Engineer: The target is the head-to-tail stopper from Microbacteriaceae: MRLPDYFTPHTVEIRPLKSGGGMGGGYGQPRTVRAWVVDEQQTVATAVDSETLSSGTVSIEIDEVVPLGSLVTVWKGRPRQREAAVISVETFDHERLPSYQTLYLK

The starting binder is a nanobody: ELQLVESGGGLVQAGGSLTVSCAASGFTSRNDPSHWSRQAPGKERELVATIRSDGTTHYADTVKGRFTISRDNAKNTLYLQMNSLKPEDTAMYYCARINMPRPSINYWGQGTQVTVSG

Predicted structure:
């Protein structure tokens, strides 16, 4: 089930981290994705640290490919605009409810 | 542990009204969007109505003007008031609480059957 528009009232810009890590950036083409953005500091576990501070979350369609380390711009064009790396991903994959993923931003 | 239990389904005549309820027991998240979905046999599931923590609501076009979602936070209960019921509203109705930032605490119920005879 696709996320309904009222679950994704915001948009973000994602620059996906390339698996090859090429010199001069290492990021793929930026794209705009519908999202639910929340600015909320919280502690999350990552592969390398059991306690890492996250600055907020971005919830998007489950089929979007967003490798860890990808850069996400939130609040683009607004005073709160910022760019942060994805440090953790939590997935909700359900047959009866909308499926989506939540990206935790550094 | 949070559990959601729907109730209030049943058989109703076309043009009639019915309210379904969804009671939550256990720990509750104060900020989660809550919604009703429905599924009829052989049909895709349809998201019917949503109420967010700030009180804003959204309805599927198929039910706008006939259905009203509401929430009683003191009783941890979600409601769907259904008016002007049609045979095509016949379905299993499910409630859910979805925390978009924290999917691990999403919850859903087992459903309650609503049957509208024409």
């Amino acid at each position: 089930m696709r996320l309904p528009d009222y679950f994704t009232p915001h948009t973000v810009e994602i620059r996906p981290l390339k698996s090859g890590g090429g010199m001069g950036g290492g990021y793929g083409q930026p794209r705009t994705v519908r999202a639910w953005v929340v600015d909320e500091q919280q502690t999350v576990a990552t592969a390398v640290d059991s306690e890492t501070l996250s600055s907020g979350t971005v919830s998007i369609e489950i089929d979007e490919v967003v490798p860890l380390g990808s850069l996400v711009t939130v609040w683009k064009g607004r005073p709160r605009q910022r760019e942060a790396a994805v440090i953790s991903v939590e997935t909700f994959d359900h047959e009866r409810l909308p499926s989506y993923q939540t990206l935790y931003l550094k | 542990e949070l559990q959601l239990v729907e109730s209030g389904g049943g058989l109703v005549q076309a043009g009639g009204s019915l309210t379904v309820s969804c009671a939550a027991s256990g720990f509750t998240s104060r900020n989660d969007p809550s919604h009703w979905s429905r599924q009829a046999p052989g049909k895709e599931r349809e998201l019917v109505a949503t109420i967010r923590s700030d009180g804003t609501t959204h309805y599927a076009d198929t039910v706008k003007g006939r259905f009203t979602i509401s929430r009683d936070n003191a009783k941890n209960t979600l409601y769907l008031q259904m008016n002007s019921l049609k045979p095509e509203d016949t379905a299993m109705y499910y409630c859910a609480r979805i925390n978009m930032p924290r999917p691990s605490i999403n919850y859903w119920g087992q459903g309650t059957q609503v049957t509208v005879s024409g």

Where does it sit?

Analyst: It covers a strand surface of the target that includes W36, V38, E90, F92, Y100 and T102, along with helical Y6 and F7 and the loop from H94 to P98. All three binder CDRs and some framework residues take part. Numbering runs sequentially along each chain, without an antibody scheme. The structures and binding effects discussed here are all computed, not measured.

Engineer: What does M100R do in the first trial?

Analyst: It is predicted to diminish binding, so the starting design remains the current lead. Binder M100, in CDR3, nestles among target L3, F7, W36, S59 and Y100, while its backbone hydrogen-bonds to target S59 and T102. The arginine variant cannot be placed reliably, but a charge probably suits these largely nonpolar surroundings poorly.

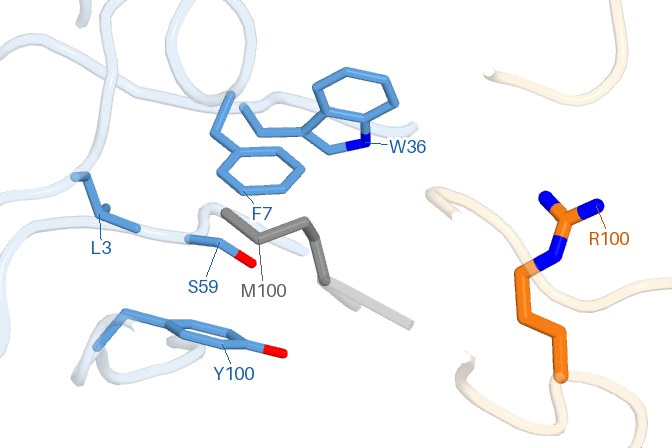
M100R laid onto the earlier design's pose, with the old side chain gray, the new one orange, and target L3, F7, W36, S59 and Y100 blue. These views use one predicted model apiece and draw its polar contacts as dashes; the description keeps to bonds found in a majority of the models.

Engineer: And N106G, further along CDR3?

Analyst: That scores below the current lead and is dropped. The asparagine rests against target F92 and hydrogen-bonds to target Y100. The variant's pose is uncertain, though glycine has no side chain to offer either residue, which may explain the loss.

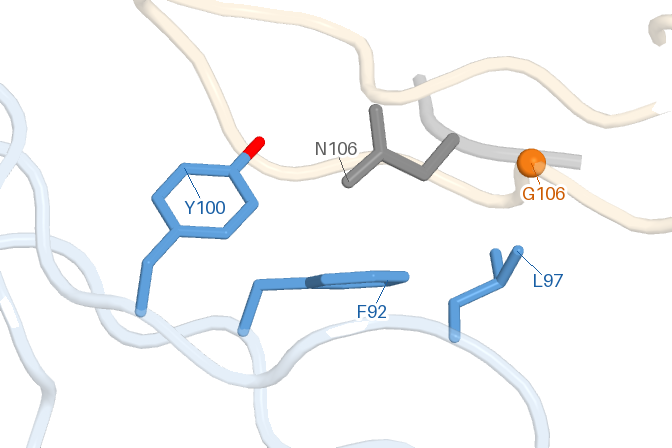
N106G beside target F92, L97 and Y100.

Engineer: What about R52F in CDR2?

Analyst: Predicted affinity increases, and R52F enters the current lead. Arginine lies against target Y6 and W36 and hydrogen-bonds to the Y6 backbone. Phenylalanine gives up that bond but still touches both residues. An uncharged ring seems a better partner for this aromatic patch than a long, flexible, charged side chain.

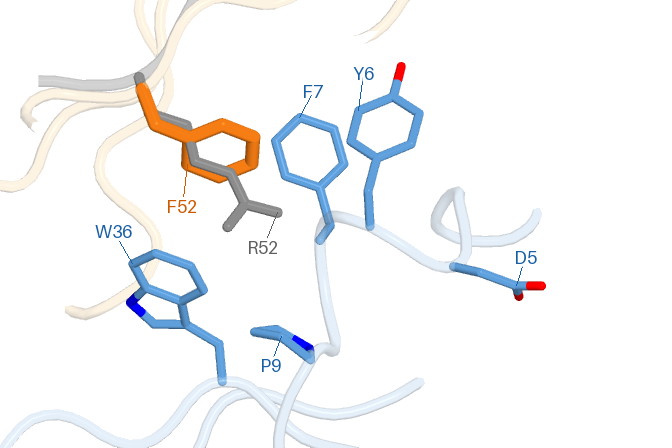
R52F with target Y6, F7 and W36.

Engineer: How does I105D fare on top of that?

Analyst: It is predicted to boost binding and is carried forward. Neither residue at this CDR3 position makes a lasting contact with the target. Elsewhere, binder R45 gains a hydrogen bond to the backbone of target L97, and binder M100 loses touch with target L3. The contacts do not clearly explain the gain.

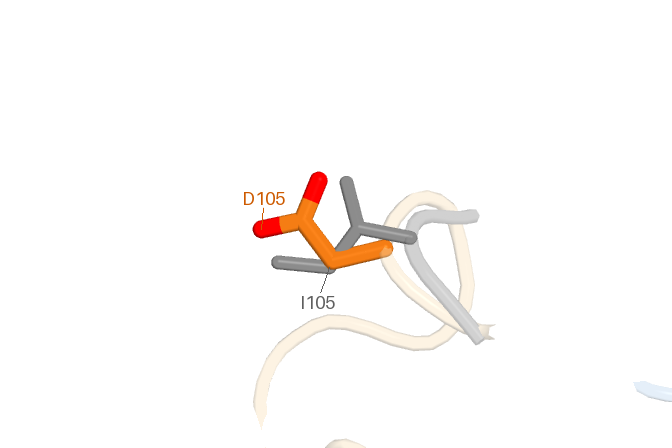
I105D, with no target residue near enough to draw.

Engineer: What happens with P103E?

Analyst: Predicted affinity decreases sharply, so proline stays. This CDR3 residue fits against target E90, Y100 and T102. There is no dependable pose for the variant, but glutamate would remove the ring that restrains the loop and could bring a negative charge close to target E90.

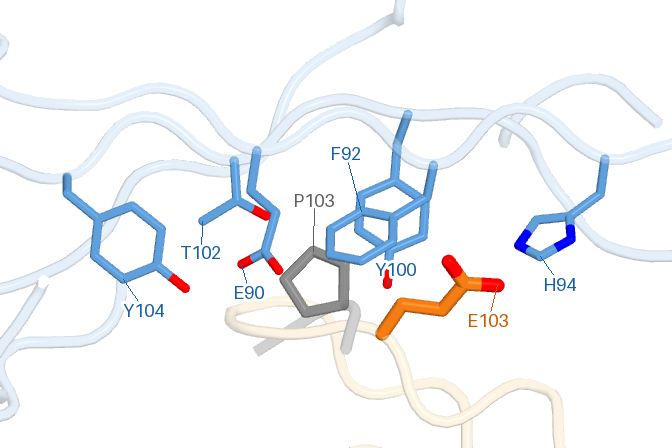
P103E near target E90, Y100 and T102.

Engineer: And M100R, now that R52F/I105D is in place?

Analyst: It scores far below the current lead and is again left out. Here methionine contacts target F7, W36, S59 and Y100, with the same backbone bonds as before. Arginine once more leaves the binding geometry unresolved. A loss in both backgrounds supports the idea that this pocket prefers a hydrophobic side chain.

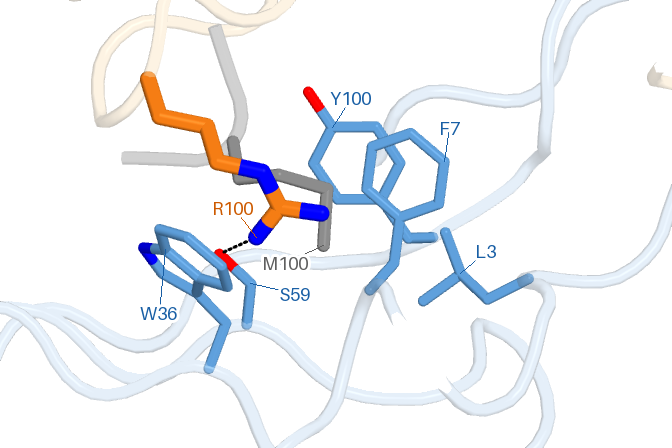
M100R among target L3, F7, W36, S59 and Y100.

Engineer: What does the neighboring change, P101A, do?

Analyst: It scores above the current lead, which becomes R52F/P101A/I105D. Proline touches target V38 and T57, and its backbone hydrogen-bonds to target Y104. Alanine keeps the V38 contact and makes a backbone bond to target Q42. Unlike proline, it has a backbone NH and more freedom to turn, which may help CDR3 settle.

Binder T50 and F52 also gain contact with target F7 as binder H35 loses it, while binder S37 and R45 lose hydrogen bonds to the target backbone at R96 and L97, respectively. With so much shifting, no single contact can take the credit.

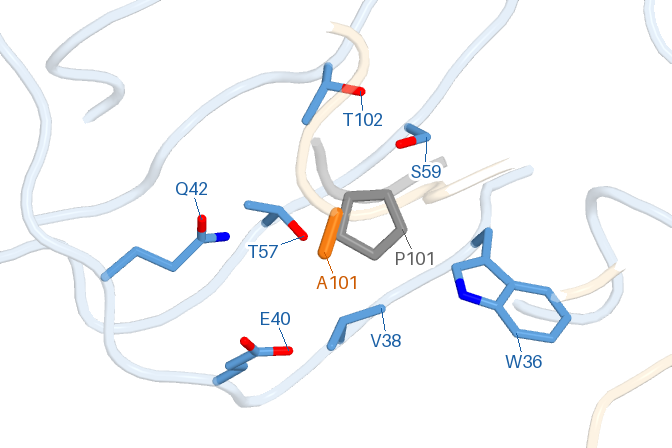
P101A with target V38, Q42 and T57.

Engineer: How about S104T?

Analyst: That change is predicted to diminish binding greatly, and serine is retained. Binder S104, in CDR3, hydrogen-bonds to target E90 through both its backbone and its side chain. Threonine also has a hydroxyl, but its extra methyl may crowd that arrangement. Without a trustworthy pose, this remains a guess.

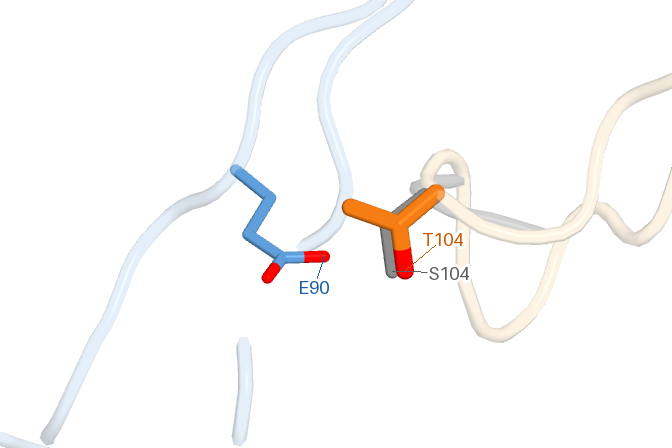
S104T next to target E90.

Engineer: What comes of P103G?

Analyst: It scores far below the current lead and is set aside. The proline ring that meets target E90, Y100 and T102 is gone, and the variant has no well-defined placement. Since glycine and glutamate both do badly, charge repulsion cannot be the whole story at this position. Proline's shape and stiffness probably matter.

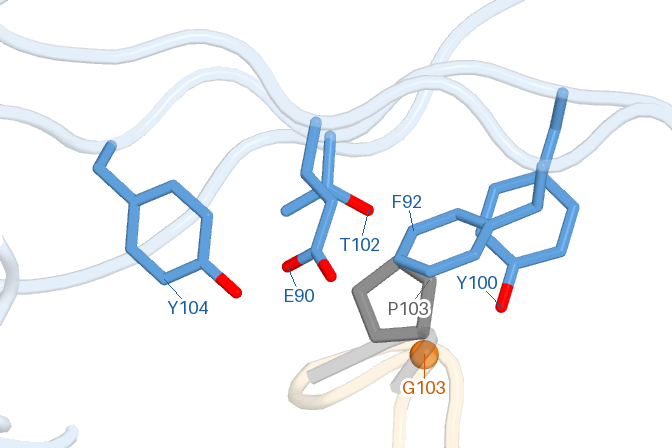
P103G alongside target E90, Y100 and T102.

Engineer: And R102K?

Analyst: Predicted affinity decreases steeply, so arginine stays. In the current lead, this CDR3 residue hydrogen-bonds to target Q42 and the backbone of target T43, whereas lysine only grazes target Y104. Binder A101 also loses its backbone bond to target Q42, and binder S104 its side-chain bond to target E90. Positive charge alone appears insufficient. Arginine's broad guanidinium group may secure the loop so that its neighbors can bond too.

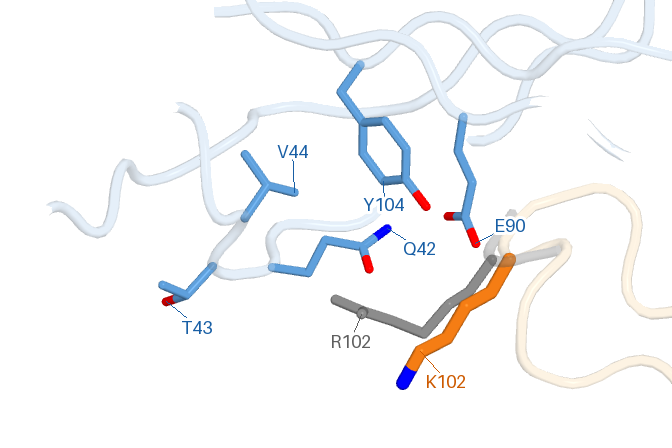
R102K with target Q42, T43, E90 and Y104.

Engineer: What about P33I in CDR1?

Analyst: This change is predicted to boost binding and joins the current lead. Proline touches only target F7, while isoleucine reaches W36 as well. Binder D32 now also meets target W36, and binder H35 and L47 meet target F7. Fuller coverage of those rings plausibly outweighs losing the hydrogen bond from binder T50 to target Y6 and the contact between binder M100 and target F7.

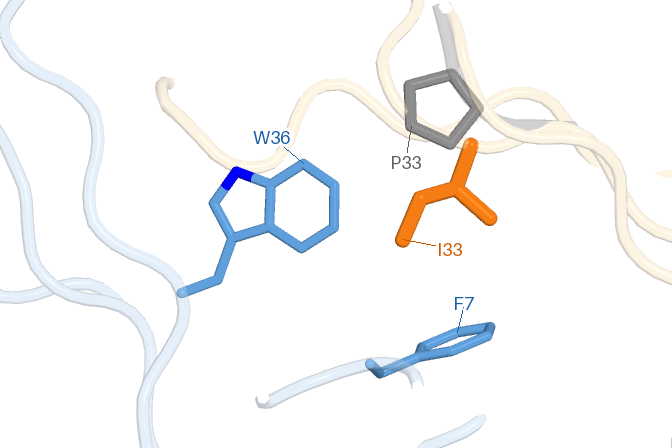
P33I beside target F7 and W36.

Engineer: How does R30S, in the same loop, compare?

Analyst: It scores about level with the current lead and is not adopted. Arginine forms a salt bridge with target E40, while serine has no persistent target partner. Binder M100 and A101 pick up contacts with target S59 and T57, respectively. Either these compensate or the salt bridge contributes little.

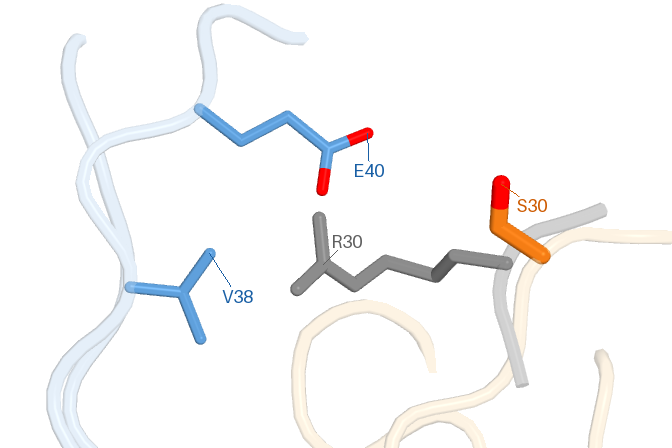
R30S near target V38 and E40.

Engineer: And R30H?

Analyst: Predicted affinity is essentially unchanged, and R30 remains. Histidine likewise gives up the bridge to target E40 without finding a stable contact. The same CDR3 contacts appear as with serine, and binder R45 stops leaning on target E95. Together, these trials suggest the bridge is dispensable, as is common when water competes for charged groups.

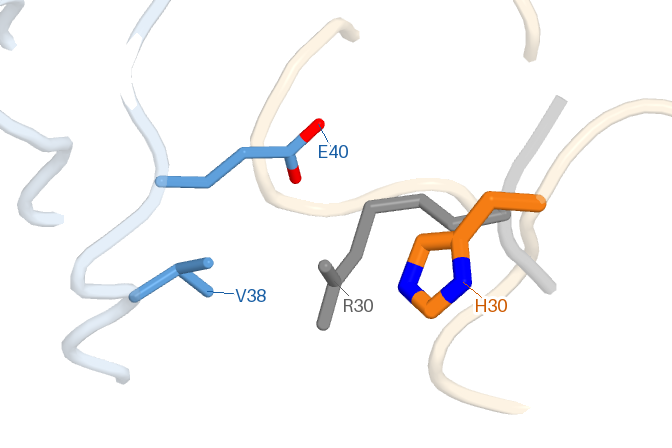
R30H near target V38 and E40.

Engineer: What does N106H do?

Analyst: It scores far below the current lead and is discarded. Histidine keeps asparagine's contact with target F92 but lacks its hydrogen bond to target Y100. Framework residue R45 of the binder loses its hold on target E95 and sits near the like charge of target R96, while binder I33 parts from target W36. New contacts from binder L47 and M100 to target M1 and L3 apparently cannot make up for this.

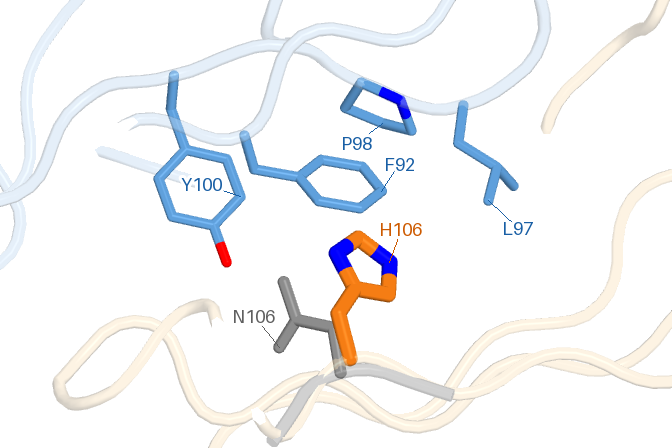
N106H with target F92, L97, P98 and Y100.

Engineer: What about N106K?

Analyst: Lysine is predicted to diminish binding severely, so asparagine stays. It lies against target F92 and Y100 without the hydrogen bond. Binder R45 again leaves target E95 and sits close to target R96. Binder H35 loses target F7, although binder A101 gains target T57. Glycine, histidine and lysine all fall short, which suggests that asparagine's compact size and its bond to target Y100 are what suit this spot.

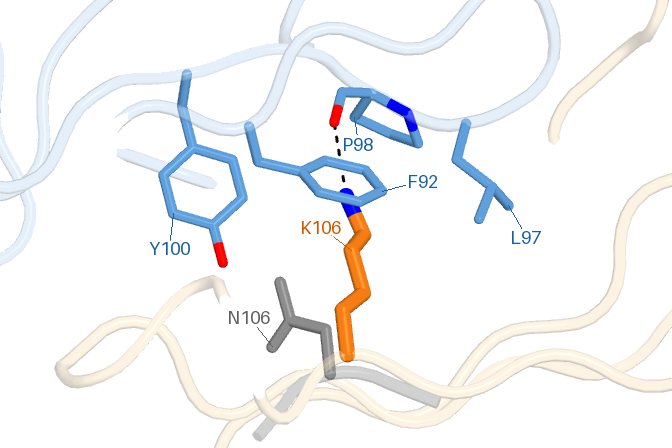
N106K with target F92, L97, P98 and Y100.

Engineer: And F52Y in CDR2?

Analyst: Predicted binding holds about steady, and the current lead keeps phenylalanine, which touches target Y6, F7 and W36. Tyrosine retains the W36 contact and trades the others for a hydrogen bond to the Y6 backbone. Binder L47 gains target M1, and binder M100 loses its backbone bond to target T102. Arginine also bonds to the target's Y6 backbone yet scores below phenylalanine, so the aromatic ring seems to be the useful feature.

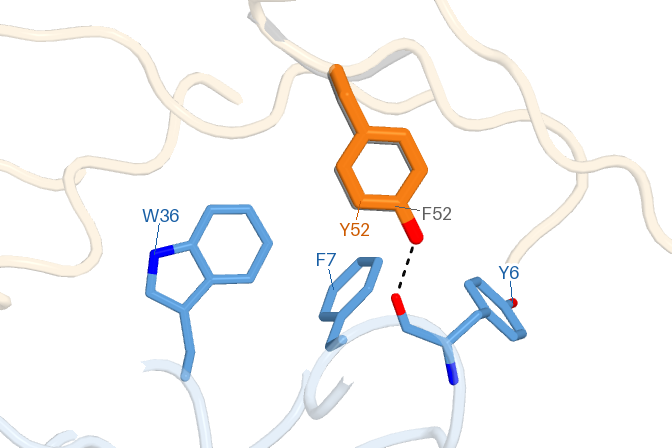
F52Y beside target Y6, F7 and W36.

Engineer: Which design ranks highest overall?

Analyst: P33I/R52F/P101A/I105D, which scores far above the start in predicted binding and has a confidently modelled interface. Its sequence is: ELQLVESGGGLVQAGGSLTVSCAASGFTSRNDISHWSRQAPGKERELVATIFSDGTTHYADTVKGRFTISRDNAKNTLYLQMNSLKPEDTAMYYCARINMARPSDNYWGQGTQVTVSG

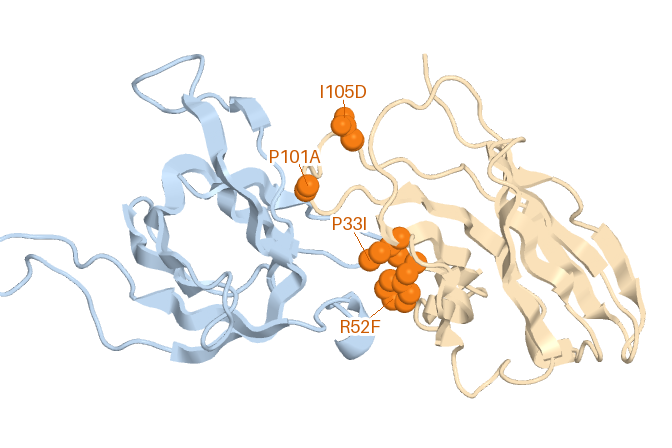
The whole final complex, with the target pale blue, the binder pale orange, and the side chains of P33I/R52F/P101A/I105D as orange spheres.

Engineer: So what does this target want from a binder?

Analyst: The predictions favor a closely fitted CDR3 across the target's strands. That means hydrophobic binder M100 against target W36 and Y100, alanine over proline at binder position 101, and binder R102 bonding to target Q42 and T43. It also means a rigid binder P103, a small hydroxyl at binder S104 for target E90, and the amide of binder N106 for target Y100.

At the target's Y6, F7 and W36 patch, they favor isoleucine at binder position 33 and phenylalanine or tyrosine at 52. Binder R45 and W108 meet the target loop from H94 to L97, though no trial tests them. Binder position 30 tolerates serine or histidine, and aspartate is preferred to isoleucine at 105 for reasons that are unclear.

In the binder, the predictions argue against arginine at 100, glycine or glutamate at 103, and either removing or enlarging the side chain at 106. They also disfavor R102K and S104T, where keeping the charge or the hydroxyl appears to be no substitute for keeping the shape.